# A minibinder interface with an orchid pectinesterase inhibitor domain

The target is a pectinesterase inhibitor domain-containing protein from Orchidaceae.

Target sequence: MPSSSRPFLSLPFILLLLASTATASSSTNPIASILCRNSDTPFLCLRISSPLRNVNPLTLTEAAIKSATKVALRAKGKAILLSLSPRLSPQQKSSLETCAESYGDVVDGLEDSANSLAMSSRKKAGVMNYLSAASFGVTVCEDAFRGVPRTTFPLARVNKTLRKYVSNALAMGDQLSLHW

Starting minibinder: DLRLARLFRELYRIARRSEDRELRSQLLNHIFFLRRALSNGDHDQFRQDARDMERFLIEQYHDSRVSGPDKGVLKEVYRVFQELVAEHRRVFGA

Folding the sequences together gives this model.
Amino acid sequence: MPSSSRPFLSLPFILLLLASTATASSSTNPIASILCRNSDTPFLCLRISSPLRNVNPLTLTEAAIKSATKVALRAKGKAILLSLSPRLSPQQKSSLETCAESYGDVVDGLEDSANSLAMSSRKKAGVMNYLSAASFGVTVCEDAFRGVPRTTFPLARVNKTLRKYVSNALAMGDQLSLHW
Amino acid sequence: DLRLARLFRELYRIARRSEDRELRSQLLNHIFFLRRALSNGDHDQFRQDARDMERFLIEQYHDSRVSGPDKGVLKEVYRVFQELVAEHRRVFGA
Repeated sequence: MPSSSRPFLSLPFILLLLASTATASSSTNPIASILCRNSDTPFLCLRISSPLRNVNPLTLTEAAIKSATKVALRAKGKAILLSLSPRLSPQQKSSLETCAESYGDVVDGLEDSANSLAMSSRKKAGVMNYLSAASFGVTVCEDAFRGVPRTTFPLARVNKTLRKYVSNALAMGDQLSLHW
Repeated sequence: DLRLARLFRELYRIARRSEDRELRSQLLNHIFFLRRALSNGDHDQFRQDARDMERFLIEQYHDSRVSGPDKGVLKEVYRVFQELVAEHRRVFGA
């Protein structure tokens, strides 16, 4: 039993060292930690917050929407590119075209939410309504591939990523409503 | 259920035609809540959200500030929405 003879570097010591390293290397803004607590993806939320000069509910929500928009544009571009592949069945092509359209609607909804947030009436129902509507576009793409036989969802990774970003934006926007 | 999935896609296609961005967003939001309730298997929530959507559709259709083309969109949404609710009741109703 070779590993049992090293009690100094046992699993508890390794976990303690990892915990100490994480604590020591944490440059997490305390405000970001509080705001990100309610996200289903707190690590993503903190990563979005890390380049911000001033972290507050408004700046974090703006950054979350902007980050989600970049992912949505990439997802739309990927859906369009894949829809041009020469070896698609008609059903696969139609489903990819549906995704391209619904990802475009995600982009539009995120841009509308950002524009609404930038207006003097920032907690207006429009911000959250646009964010929720954007979330539906992600679901529409997922649903377009349900029942397509023997087809792996070719956008699965980017779609999952986009859902995380949009969900995070929703969580940050919801906190704005509470603080306004 | 393939028929429910088709009806949700049809609702989405119709609702996105509204040129009033706020109304379009509100329509999509109502559809999303129904879709989410269905995904969660929360049929009481689905029925509650359906009542909320029906009230919304009726209120918007009678609002004089809603454009003629958007009243057409609301009418089409309401027709497909009724099919969706009926299909949900057929599949999950006792």

Every structure and effect on binding described here comes from computation, not experiment.

## The surface around target F136

The first candidate carries the swap L28W in binder helix 2, and predicted affinity rises sharply. Leucine reaches only target A133, whereas tryptophan spans target D105, A133 and F136. Its broad ring probably covers surface that the smaller side chain leaves open. Nearby, binder R16 gains packing against target D105, while binder R35 loses it against target F136. This candidate becomes the incumbent, the design on which further swaps are made.

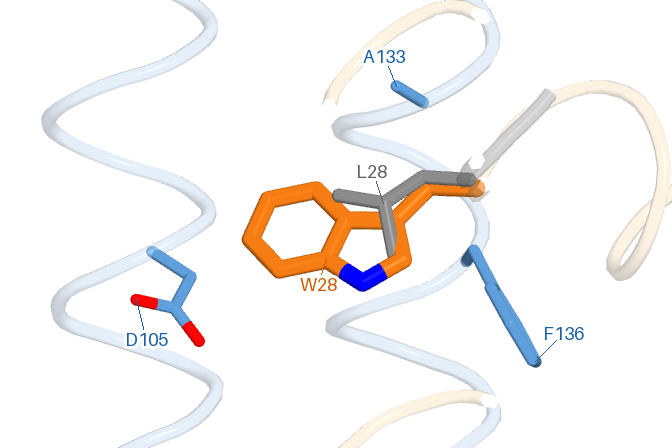
L28W beside target D105, A133 and F136, with the old side chain gray, the new one orange and target residues blue. Here and below, any dashes link polar atoms that lie close in one sampled model; only those that persist from model to model count as bonds in the text.

Combining R21K with W28V gives a candidate that ranks lower. Lysine preserves the salt bridge to target D112. Valine still meets target A133 and F136 but no longer reaches D105, and binder F32 loses touch with target S135. The smaller side chain at position 28 is the likelier cause, although the paired swaps cannot be judged separately. The incumbent keeps R21 and W28.

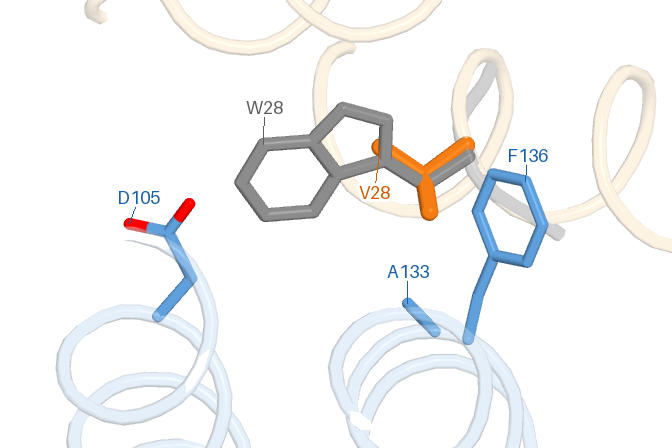
W28V with target D105, A133 and F136.

With W28R, computed binding goes down steeply. Arginine might seem a natural partner for target D105, but it is a poor substitute for a ring lying against the nonpolar target residues A133 and F136. This remains a chemical inference, because the candidate yields no reliable bound structure.

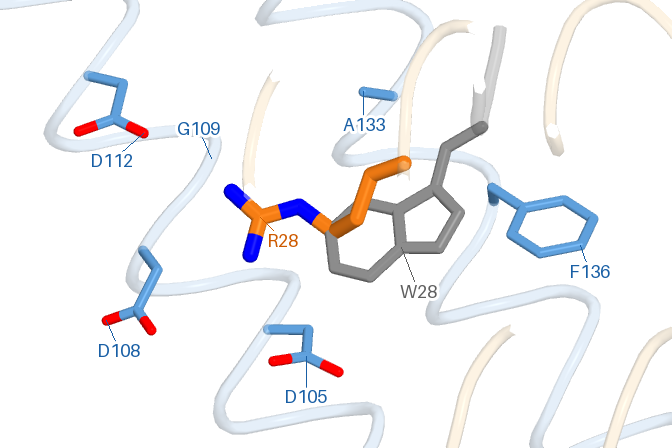
W28R amid target D105, D108, D112, A133 and F136.

The swap F8Y, in helix 1, is expected to reduce affinity. Phenylalanine only grazes target F136, and tyrosine makes no consistent contact with the target. So small a change in contacts explains little, though the added hydroxyl may be awkward in a nonpolar setting. F8 stays.

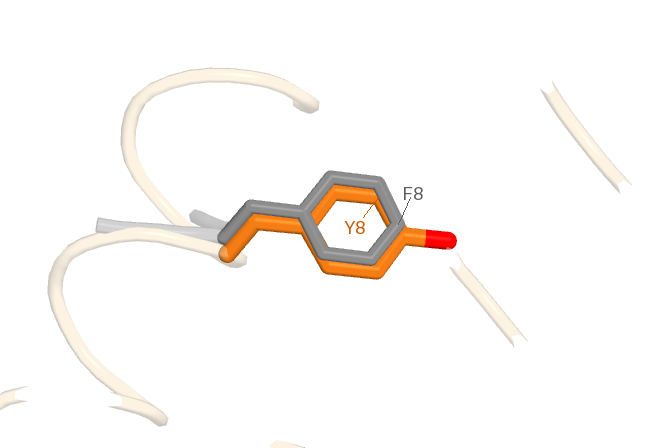
F8Y, with no target residue near enough to be drawn.

The next candidate, W28Y, ranks far below the incumbent. Tyrosine is aromatic, but it is smaller than tryptophan and ends in a hydroxyl, which may suit the surface at target A133 and F136 poorly. The modelled placement is too uncertain to confirm this. An aromatic ring alone appears insufficient, and W28 remains.

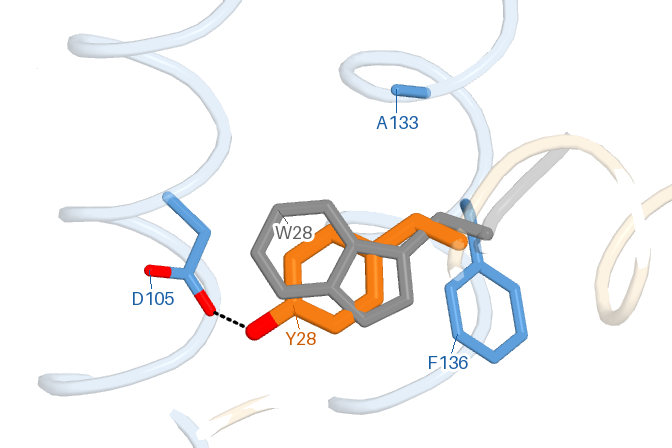
W28Y alongside target D105, A133 and F136.

When N29A and I31L enter helix 2 together, predicted affinity rises substantially. Alanine gives up asparagine's hydrogen bonds to target N129 and S132 and simply rests against N129. Leucine, like isoleucine, lies against target F136. Meanwhile, binder F32 gains contact with target S132 and L170, and binder F33 with target S132.

The helix may now settle more closely, and hydrogen bonds near a surface can be cheap to lose because water competes for them. Neither swap can be credited alone, and both pass into the new incumbent.

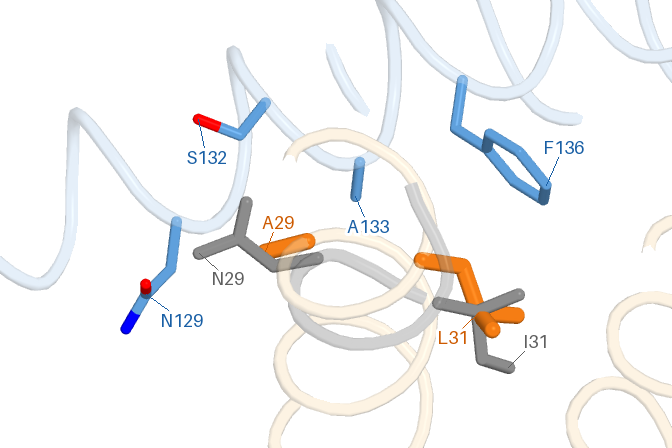
N29A and I31L facing target N129, S132, A133 and F136.

## Helix 1 and the target's acidic side

R16K, in helix 1, leaves computed binding essentially unchanged. Lysine reproduces both the packing and the salt bridges that arginine makes with target E101 and D105. A long, positively charged side chain of either kind seems to serve this acidic pair. With no clear gain, the incumbent retains R16.

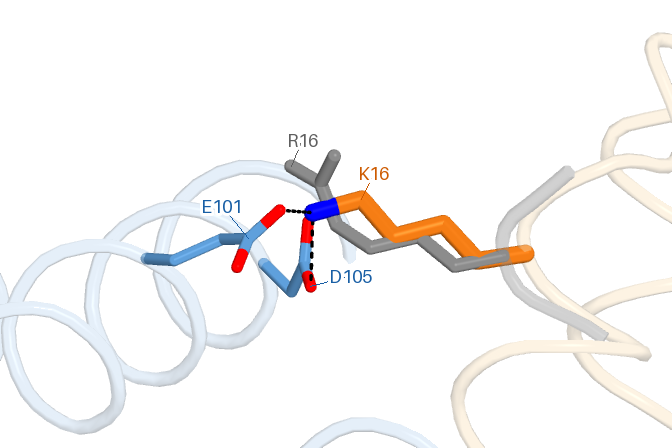
R16K opposite target E101 and D105.

One helical turn away, Y12R makes predicted affinity fall sharply. Tyrosine fits against target S102, D105, F136 and V140 and hydrogen bonds to D105. Arginine forms salt bridges with target E101 and D105 and still meets F136 and V140, but it loses the packing against S102 and D105. Binder R35 also parts from target F136. The added charge pairing apparently cannot replace the fit of a flat ring, and Y12 stays.

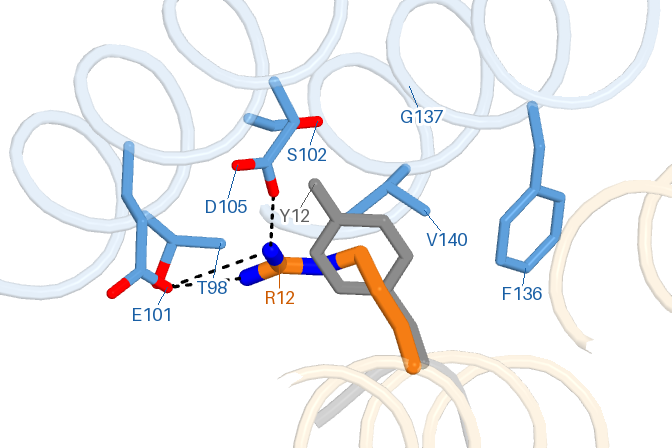
Y12R among target E101, S102, D105, F136 and V140.

A candidate pairing F8I with R21T ranks much lower and is set aside. At position 8, isoleucine maintains the contact that the incumbent's phenylalanine now makes with target F136. In helix 2, the short, neutral threonine loses arginine's salt bridge to target D112 and only brushes target D112 and Y130. The missing charge pair is the most visible change, but this comparison alone cannot divide the cost between the swaps.

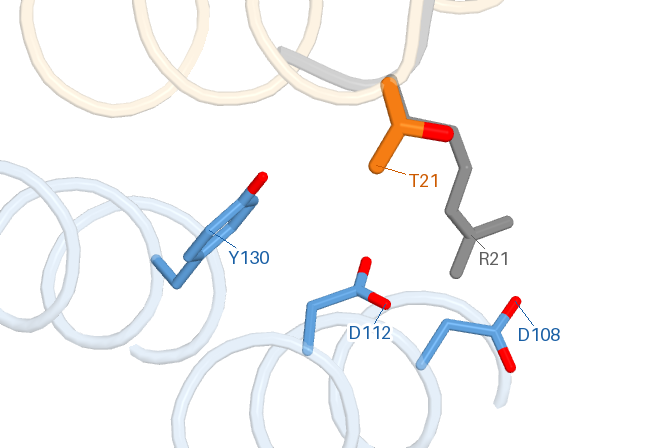
R21T near target D108, D112 and Y130.

Taken alone, F8I is expected to reduce affinity, though less severely than the pair. Both side chains touch target F136, so the contacts do not explain the decline; a plain phenyl ring may simply fit better. The difference between these two candidates suggests that R21T adds a cost of its own, consistent with a useful salt bridge. The incumbent is unchanged.

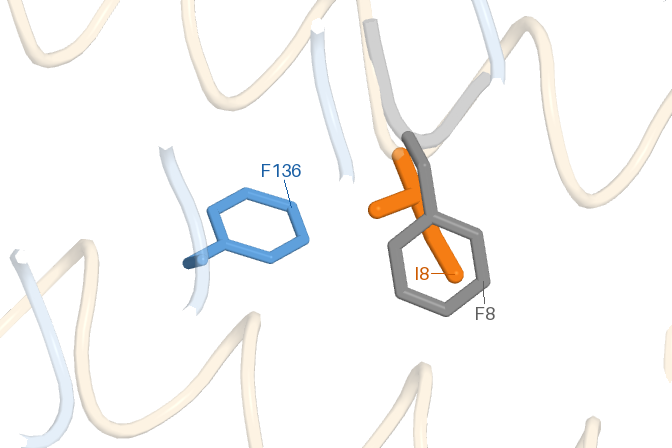
F8I next to target F136.

Under Y12N, computed binding goes down markedly. Asparagine retains contact with target F136 and V140 but loses S102 and D105, including the hydrogen bond. Binder R35 again comes away from target F136. Although asparagine can donate a hydrogen bond, it seems too small to link the polar and nonpolar parts of this site.

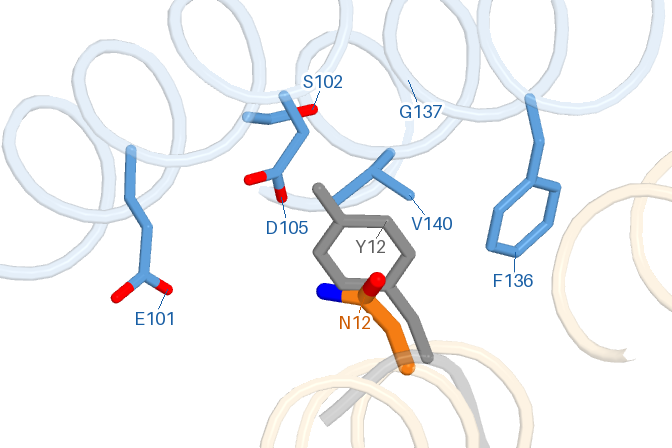
Y12N with target S102, D105, F136 and V140.

The Y12V candidate also ranks far lower, so tyrosine remains. No dependable binding arrangement emerges from which to read new contacts. By inference, the short, branched valine lacks both the ring that lies against target F136 and V140 and a polar group for target D105.

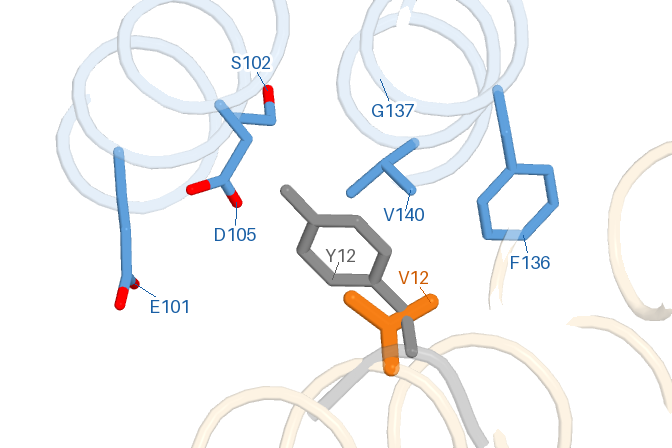
Y12V shown with target S102, D105, F136 and V140.

## The periphery and the aromatic centre

The helix 1 swap R9V is expected to enhance affinity. Arginine hydrogen bonds to the backbone of target D143, whereas valine nestles against target D143 and A144. Other contacts appear as well: binder A5 meets target R146, binder Y12 hydrogen bonds to the backbone of target S102, and binder A29 touches target S132. A compact side chain may let the binder seat more snugly, and removing a positive charge near target R146 could also help. V9 joins the incumbent.

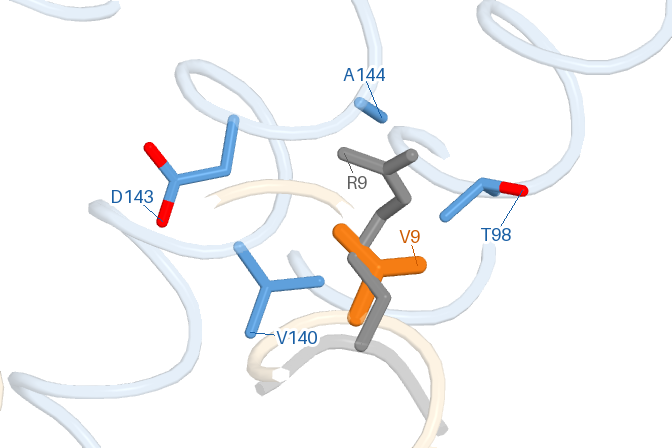
R9V with target T98, V140, D143 and A144.

D20N, in the loop between helices 1 and 2, ranks about level with the incumbent. Neither aspartate nor asparagine engages the target steadily, which probably explains why removing the charge matters little. Binder L2 picks up a contact with target G147 without evident benefit, and D20 is kept.

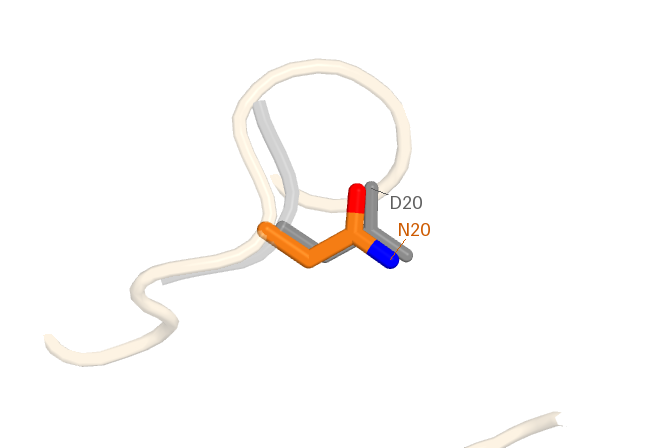
D20N, with no target residue close enough to show.

With Y12H and W28F together, predicted affinity holds roughly steady. Histidine keeps tyrosine's packing against target S102, F136 and V140 and its hydrogen bond to D105, though not the bond to the S102 backbone. Phenylalanine reaches the same target residues as tryptophan: D105, A133 and F136. Elsewhere, binder L2 meets target G147, and binder R13 loses a hydrogen bond to target T98.

Each replacement seems to preserve the essential chemistry, a hydrogen-bonding ring at position 12 and a largely nonpolar ring at position 28. Their individual effects could nevertheless offset one another, and neither is carried forward.

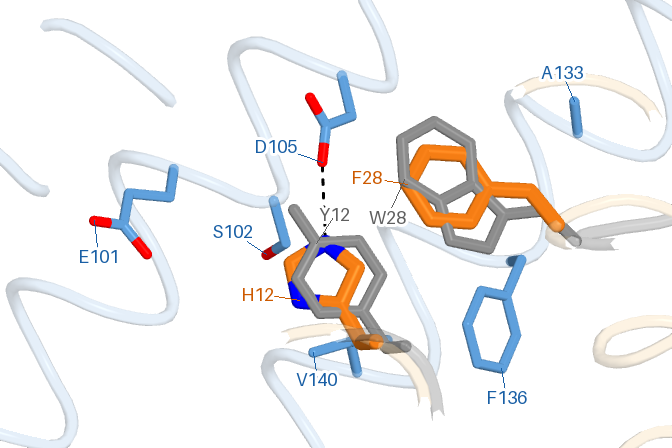
Y12H and W28F with target S102, D105, A133, F136 and V140.

## The interface as a whole

The best design carries R9V, L28W, N29A and I31L. It ranks far above the starting sequence, and its interface is predicted with confidence.

Final minibinder: DLRLARLFVELYRIARRSEDRELRSQLWAHLFFLRRALSNGDHDQFRQDARDMERFLIEQYHDSRVSGPDKGVLKEVYRVFQELVAEHRRVFGA

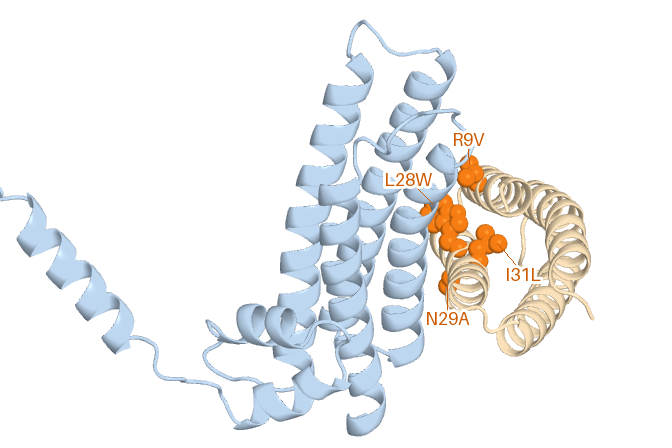
The final complex, with the target pale blue, the binder pale orange and side chains that differ from the start as orange spheres.

The predictions favor a binder that surrounds target F136 with aromatic and aliphatic side chains, here F8, Y12, W28, L31 and F32. Binder position 28 is best served by a broad, largely nonpolar ring, and position 12 by a ring that can hydrogen bond to target D105. Tryptophan and tyrosine fill these respective roles, and F28 with H12 is a comparable pair. Position 8 prefers phenylalanine to tyrosine or isoleucine.

Around this centre, the predictions favor compact side chains: binder V9 against target D143 and A144, and binder A29, assessed only together with L31, against target S132. Long, positive side chains suit the acidic side, with arginine or lysine at binder position 16 for target E101 and D105, and arginine at position 21 for target D112.

The choices to avoid, on this computed evidence, are arginine, asparagine or valine at binder position 12; arginine, tyrosine or a smaller aliphatic residue at position 28; and probably a short, neutral residue at position 21.